A histidine on a loop is the landmark of this site on the B12-binding domain of monomethylamine corrinoid protein 1 from Methanosarcina acetivorans. All structures and binding effects described here are computed, and none comes from an experiment.

Target sequence: TGLAITFVAEGDIHDIGHRLVTTMLGANGFDILDLGTDVLNETVVEEAAKHKGEKVLLVGSALMTTSMLGQKDLMDRLREENLRDSVKCMFGGAPVSSKWIDEIGADATAENAAEAAKVALNIMK

Starting binder, 66 residues: GLEELIEAWEIVQRIMRIVMRKIKELIESGEDEELLQRLMTLFKKLQKIDIKLFDMIREAKAEMAN

Structure prediction before any mutation:
């Protein structure tokens, strides 16, 4: 299935949705690397680089629009480091829409943990 | 105008961070479940405002670029 690297953006509070998504991904056969909360984009990029050549899914969430802007920064950093094609990127959170996903060039979003697991399995095929 | 929208957005962001810090504090202490629930409800309302202001700011900026 692959390695799911899960995280909550810098500055965000305790996110039960993040933990549920992580649990559902593990239950669906993903290896899990849960980076936790308040995670810097640099840390996410470093972890992605360590796993280059593996099937990697980045799973991020944000609760505020300023945190959501960090998803664009993350995508920009992945492209700058020539890692964009090495990973699939799925983002969620209240401000995150399909339009936003298309705009930043990420792969998918989901509205809840069950959908997230289904979408993750599909995009990781 | 755009300056007024940005100012409102920044104020909402500041309030959201204050509310978020208190929510974290209450979760860690386990105190005052009623206040915690009220603050979570407030945060969700603030999220809707945050998103709306963000969209309005982006639309205003796009119109200025044309």
């Amino acid at each position: 299935t692959g390695l799911a690297i899960t995280f909550v953006a810098e500055g965000d509070i305790h996110d039960i949705g993040h933990r549920l998504v992580t649990t559902m991904l593990g239950a669906n056969g993903f290896d899990i690397l849960d980076l936790g909360t308040d995670v810097l984009n640099e840390t996410v990029v470093e972890e992605a680089a360590k796993h280059k050549g593996e099937k990697v899914l980045l799973v991020g969430s944000a609760l505020m629009t300023t945190s959501m802007l960090g998803q664009k920064d993350l995508m920009d950093r992945l492209r700058e480091e020539n890692l964009r094609d090495s990973v699939k990127c799925m983002f969620g959170g209240a401000p995150v829409s399909s339009k936003w996903i298309d705009e930043i060039g990420a792969d998918a979003t989901a509205e809840n943990a069950a959908e997230a697991a289904k979408v993750a399995l599909n995009i990781m095929k | 105008g755009l300056e007024e929208l940005i100012e409102a957005w920044e104020i909402v962001q500041r309030i959201m961070r204050i509310v978020m810090r208190k929510i974290k504090e209450l979760i860690e202490s386990g105190e005052d479940e009623e206040l915690l629930q009220r603050l979570m409800t407030l945060f969700k309302k603030l999220q809707k405002i945050d998103i709306k202001l963000f969209d309005m700011i982006r639309e205003a900026k796009a119109e200025m670029a044309n």

The minibinder lays two helices against the target. On helix 1, Trp9, Gln13, Met16 and Arg17 meet the target stretch from Met64 to Thr66, while Met20 and Lys24 reach the loop carrying target His14. On helix 2, Phe43 and Gln47 contact target Leu63, Asp50 hydrogen-bonds to target Thr65, and Ile51 rests on target Ala94 and Pro95. Binder Phe54 covers target Thr65, Met68 and Leu69, and binder Arg58 pairs with target Glu103. Each variant is built on the baseline, meaning the best design so far, and compared with it.

With tyrosine in place of Gln13 on helix 1, predicted affinity falls. The ring still lies against target Met64 and Thr66, but the glutamine's hydrogen bonds to target Thr65 and Thr66 are gone. Their loss may outweigh the contacts gained elsewhere in this design, and the change is dropped.

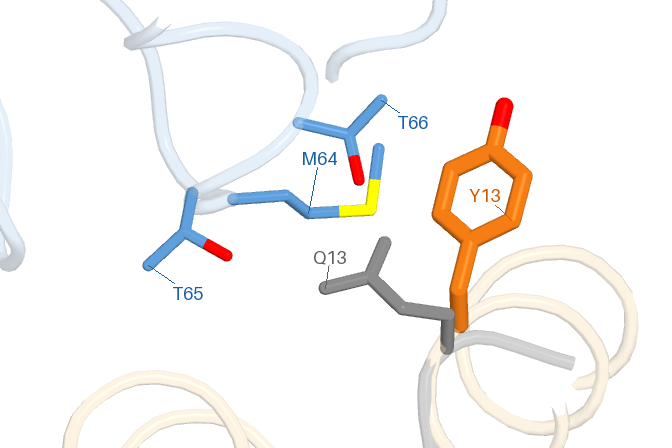
Tyrosine (orange, the new side chain) in place of binder Gln13 (gray, the old one), with target Met64, Thr65 and Thr66 in blue. These views use one predicted model apiece and draw its polar contacts as dashes; the description keeps to bonds found in a majority of the models.

Tryptophan in place of Met16, isoleucine in place of Arg17 and serine in place of Ile27 make predicted affinity fall sharply. The tryptophan reaches target Leu63 as well as Met64, but binder Ile17 only grazes Met64, and binder Gln13 loses its hold on target Met64 and Thr65. Helix 1 may sit less well, though no single change can be blamed.

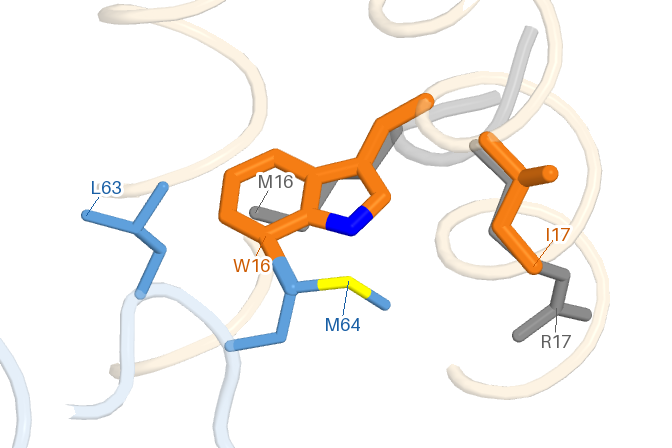
Tryptophan in place of Met16 and isoleucine in place of Arg17, beside target Leu63 and Met64.

A variant with asparagine in place of Trp9, histidine in place of Gln13 and tryptophan in place of Met20 shows a large fall in predicted affinity. The short asparagine loses the hydrogen bond to target Thr65, and the histidine no longer bonds to target Thr66. Binder Trp20 finds the backbone of target Ile13, which apparently cannot make up for a looser grip on the threonines.

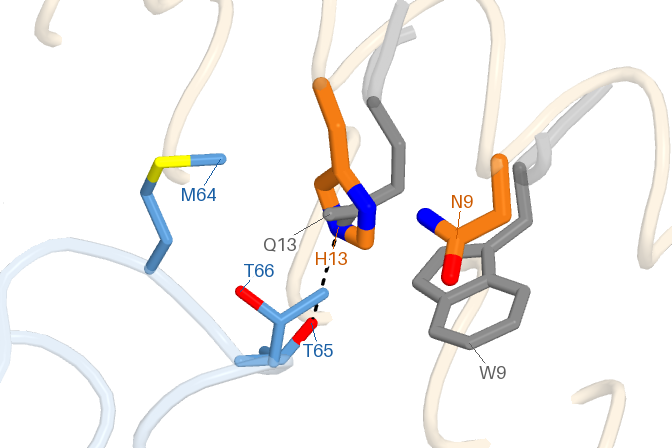
Histidine in place of Gln13 and asparagine in place of Trp9, with target Met64, Thr65 and Thr66.

With glutamate in place of Met16, methionine in place of Ile51 and serine in place of Phe54, predicted affinity falls steeply. The binder can no longer be placed reliably, so its new contacts are unknown. Putting a charge beside target Met64 and removing the ring from target Met68 and Leu69 would both plausibly spoil hydrophobic packing.

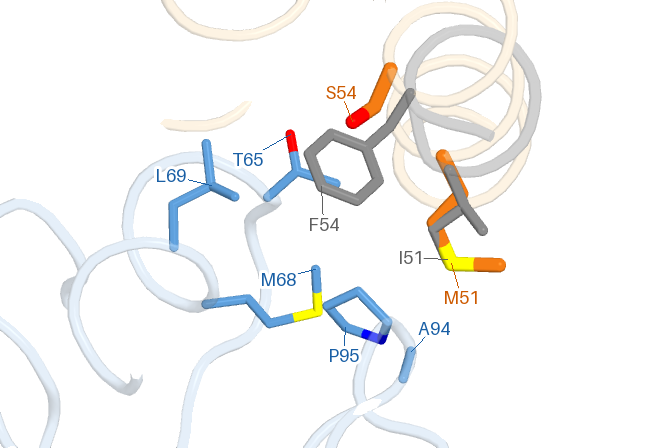
Methionine in place of Ile51 and serine in place of Phe54, with target Met68, Leu69, Ala94 and Pro95.

Methionine in place of Gln47, a lone change on helix 2, makes predicted affinity fall. The glutamine hydrogen-bonds to the backbone of target Leu63, whereas methionine merely brushes target Leu63 and Ala94. Loop backbone needs a polar partner when it is covered, which likely explains the preference for the amide.

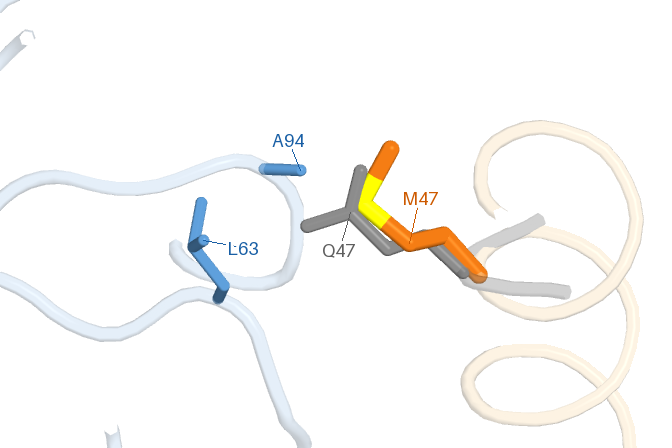
Methionine in place of Gln47, near target Leu63 and Ala94.

When the binder carries valine in place of Met16, leucine in place of Ile27 and tryptophan in place of Phe43, predicted affinity falls a long way. The valine still meets target Met64 and the tryptophan target Leu63, although binder Gln13 slips off Met64. These modest differences do not explain so large a fall.

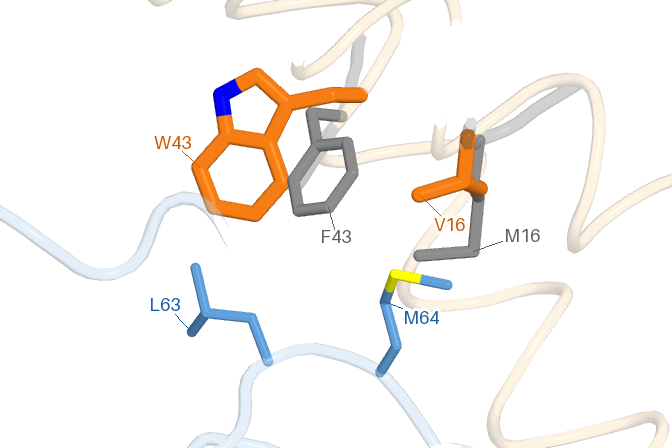
Valine in place of Met16 and tryptophan in place of Phe43, with target Leu63 and Met64.

Threonine in place of Ile11, tyrosine in place of Phe54 and glutamate in place of Arg58 leave predicted affinity about level. Binder position 11 has no lasting contact, and the tyrosine covers the same target residues as phenylalanine. The salt bridge to target Glu103 disappears without evident cost. The starting design remains the baseline.

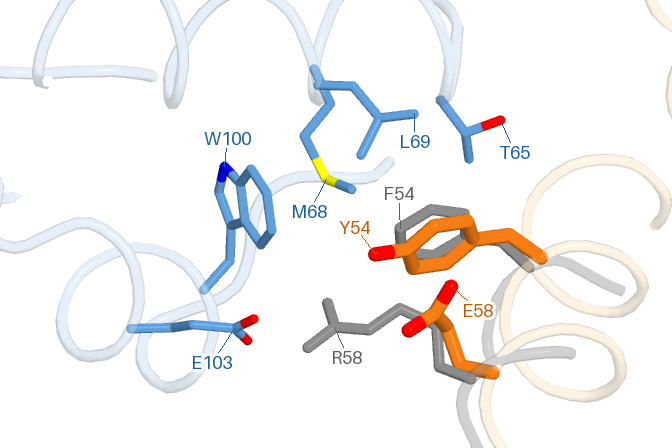
Tyrosine in place of Phe54 and glutamate in place of Arg58, with target Met68, Leu69, Trp100 and Glu103.

With lysine in place of Met20, isoleucine in place of Phe43 and leucine in place of Phe54, predicted affinity falls heavily. No dependable arrangement of the complex emerges. Both aromatic rings that met the target from helix 2 are gone, and a charge replaces a side chain that lay against target Ile13 and Met64; either could contribute.

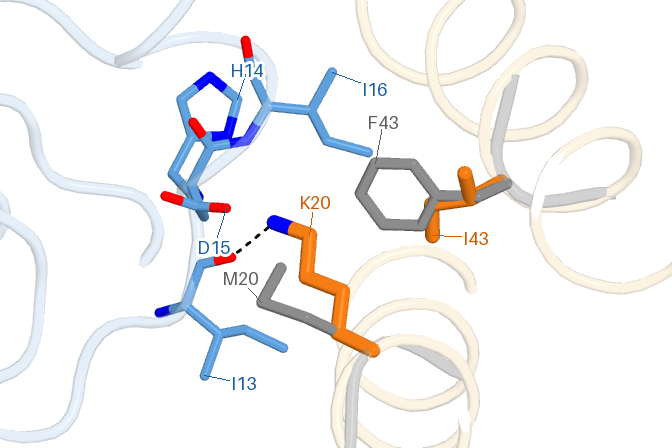
Lysine in place of Met20 and isoleucine in place of Phe43, with the old binder overlaid on the new pose near target Ile13, His14, Asp15 and Ile16.

Combining valine in place of Met16, asparagine in place of Met20 and leucine in place of Phe54 brings a fall in predicted affinity. The asparagine gains a hydrogen bond to target His14, but the leucine misses target Met68, and binder Gln13 and Arg17 come away from target Met64. The lost packing may count for more than the new bond.

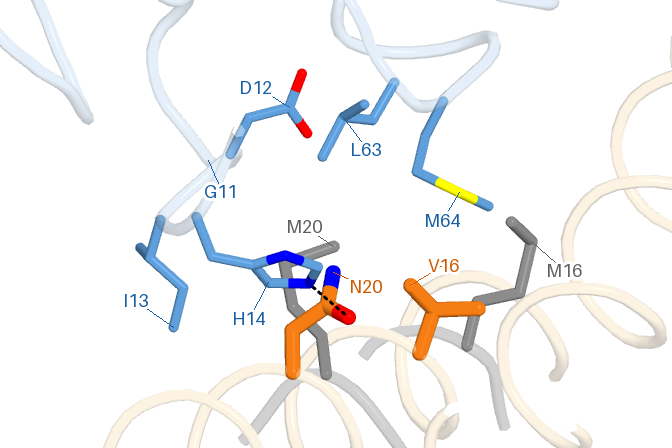
Asparagine in place of Met20 and valine in place of Met16, with target Ile13, His14 and Met64.

With lysine in place of Trp9, tyrosine in place of Gln13 and glutamine in place of Met20, predicted affinity rises slightly. The lysine hydrogen-bonds to target Thr65 and Thr66, perhaps supplying what was missing when the tyrosine came alone. The glutamine leaves target Met64, touches target His14 and bonds to the backbone of target Ile13. Credit cannot be divided, and all three changes enter the baseline.

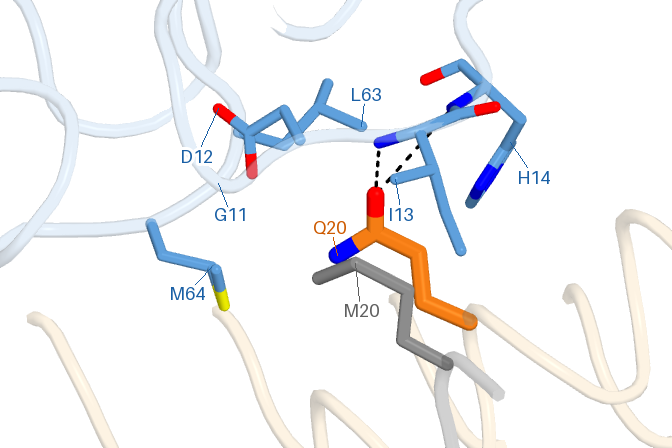
Glutamine in place of Met20, with target Asp12, Ile13, His14 and Met64.

Methionine in place of Gln20, arginine in place of Lys52 and glutamate in place of Arg58 together make predicted affinity fall. The methionine regains target Met64 but gives up the backbone bond to target Ile13. Binder position 52 has no stable contact, the bridge to target Glu103 breaks, and binder Phe54 leaves target Leu69. These losses may add up, and the baseline stands.

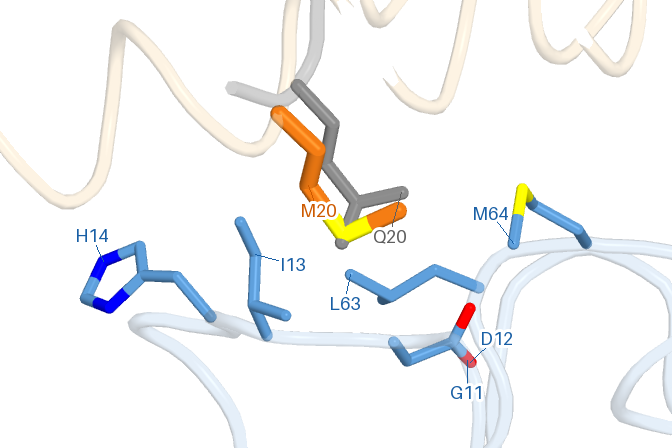
Methionine in place of Gln20, with target Asp12, Ile13, His14 and Met64.

With glutamate in place of Ile6, predicted affinity is essentially unchanged. Neither side chain makes a persistent contact from this early part of helix 1. Contacts around target His14 and Ile16 shift to no net effect, and the change is not kept.

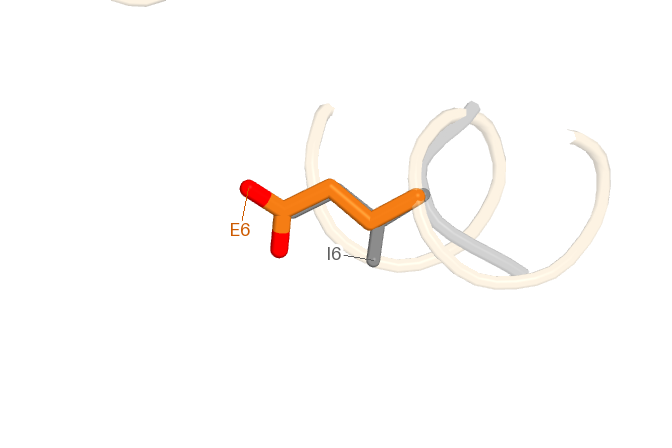
Glutamate in place of Ile6, with no target residue near enough to draw.

Aspartate in place of Ile27, toward the end of helix 1, makes predicted affinity rise. The isoleucine has no regular partner in the baseline, whereas aspartate sits against target His14, hydrogen-bonds to it and forms a salt bridge with target Arg19. A carboxylate suits this pair of polar donors, the likely reason for the gain. Binder Lys24 also reaches target His14, and binder Met40 target Ile16. Asp27 joins the baseline.

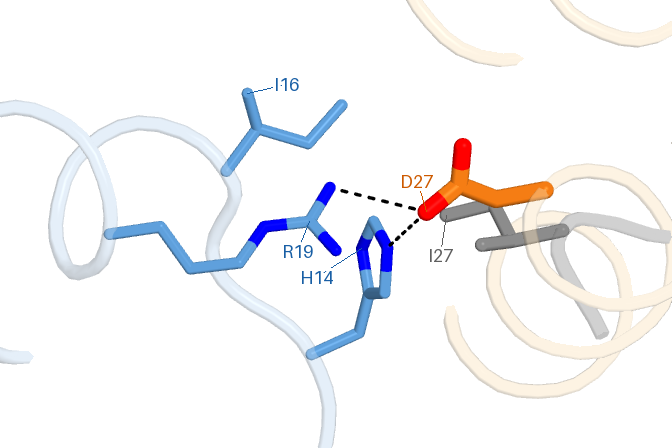
Aspartate in place of Ile27, with target His14, Ile16 and Arg19.

For phenylalanine in place of Met16, tyrosine in place of Arg21 and tyrosine in place of Phe54, predicted affinity falls sharply. Each new ring keeps its predecessor's partners, but binder Tyr13 loses target Met64 and Thr66, and binder Arg17 also loses Met64. The rigid ring at position 16 may be displacing its neighbors.

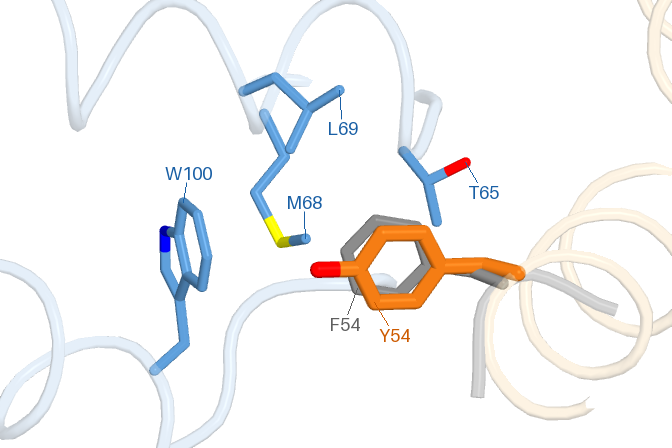
Tyrosine in place of Phe54, with target Thr65, Met68, Leu69 and Trp100.

Given methionine in place of Gln20, asparagine in place of Ile23 and glutamine in place of Lys24, predicted affinity holds steady. Position 20 loses its hydrogen bonds to target Asp12 and the Ile13 backbone, while position 23 still only skims target His14. Binder Gln24 takes over the backbone bond, which may be why methionine is tolerated here. The baseline is retained.

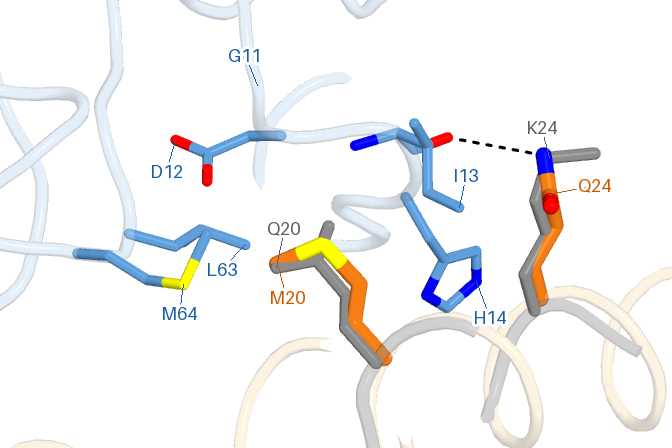
Methionine in place of Gln20 and glutamine in place of Lys24, with target Asp12, Ile13, His14 and Met64.

Tryptophan in place of Lys9, tyrosine in place of Phe54 and glutamate in place of Arg58 hardly move predicted affinity. The tryptophan keeps a hydrogen bond to target Thr65 and trades the one to Thr66 for contact with Leu69. The tyrosine packs like phenylalanine, and the bridge to target Glu103 again seems dispensable. None of these changes is adopted.

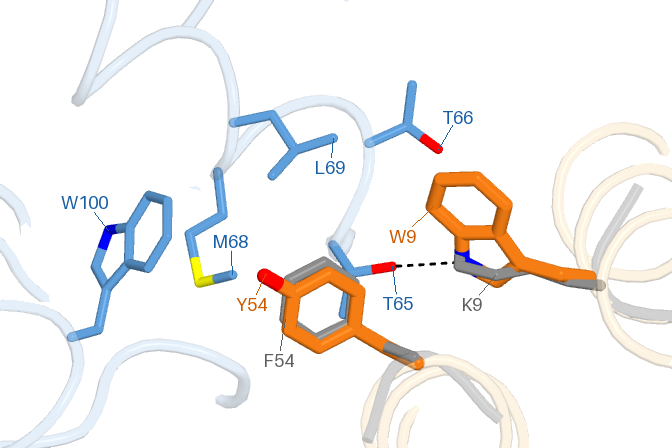
Tyrosine in place of Phe54 and tryptophan in place of Lys9, with target Thr65, Thr66, Met68 and Leu69.

With glutamine in place of Glu3, aspartate in place of Glu31 and tyrosine in place of Phe54, predicted affinity rises slightly. Binder positions 3, on helix 1, and 31, in the loop, make no sustained contact, and the tyrosine still covers target Thr65, Met68 and Leu69. Binder Asp27 now touches target Ile16, but the contacts offer no clear cause. This variant becomes the baseline.

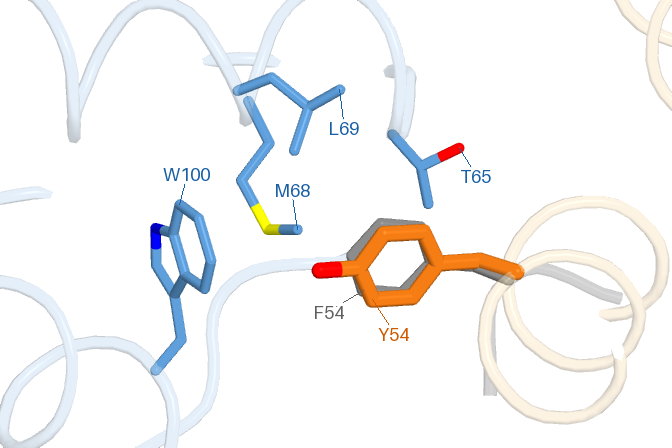
Tyrosine in place of Phe54, beside target Thr65, Met68, Leu69 and Trp100.

Tryptophan in place of Lys9, phenylalanine in place of Tyr54 and glutamate in place of Arg58 leave predicted affinity much the same. The tryptophan again swaps target Thr66 for Leu69, the ring at 54 keeps its partners, and the bridge to target Glu103 is lost. This suggests that the tyrosine hydroxyl matters little, and the baseline stays.

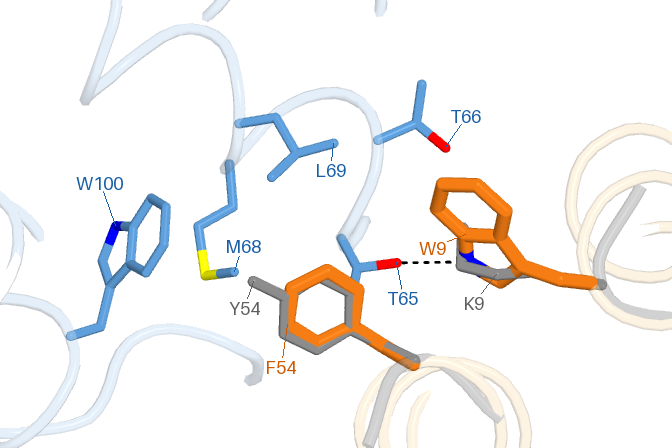
Phenylalanine in place of Tyr54 and tryptophan in place of Lys9, with target Thr65, Thr66, Met68 and Leu69.

The best design overall carries Gln3, Lys9, Tyr13, Gln20, Asp27, Asp31 and Tyr54. Its predicted affinity is far above that of the start, and its interface is modelled with confidence.

Final sequence: GLQELIEAKEIVYRIMRIVQRKIKELDESGDDEELLQRLMTLFKKLQKIDIKLYDMIREAKAEMAN

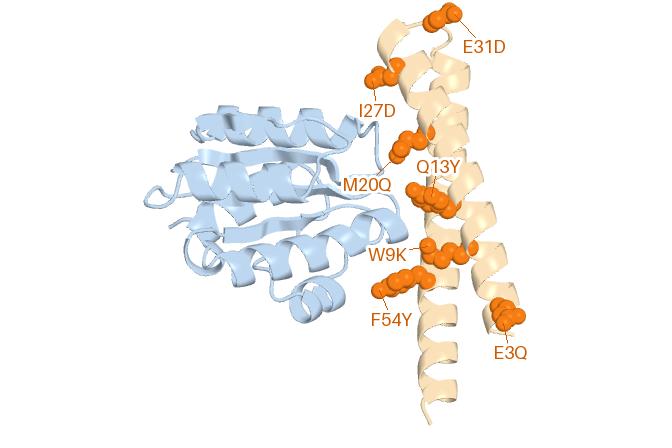
The whole final complex, with the target pale blue, the binder pale orange and side chains that differ from the start as orange spheres.

Against this target, the predictions favor well-placed polar groups around a hydrophobic center. The clearest case is aspartate at binder position 27, facing target His14 and Arg19. They also favor glutamine at 47 for the backbone of target Leu63 and, less certainly, glutamine at 20 or 24 for the backbone of target Ile13. Target Thr65 and Thr66 appear to want hydrogen bonding from binder position 9 or 13. Binder Asp50 also holds Thr65, though no variant tests it.

For packing, the predictions favor flexible methionine at binder position 16 against target Met64, phenylalanine at 43 against target Leu63, isoleucine at 51 against target Ala94 and Pro95, and phenylalanine or tyrosine at 54 over target Met68 and Leu69. These preferences rest on combined changes and so are tentative. The salt bridge from binder position 58 looks optional. Replacing binder Met16 or Phe43, shrinking the ring at 54 and removing the amide at 47 are best avoided, since predicted affinity falls in every variant that does so.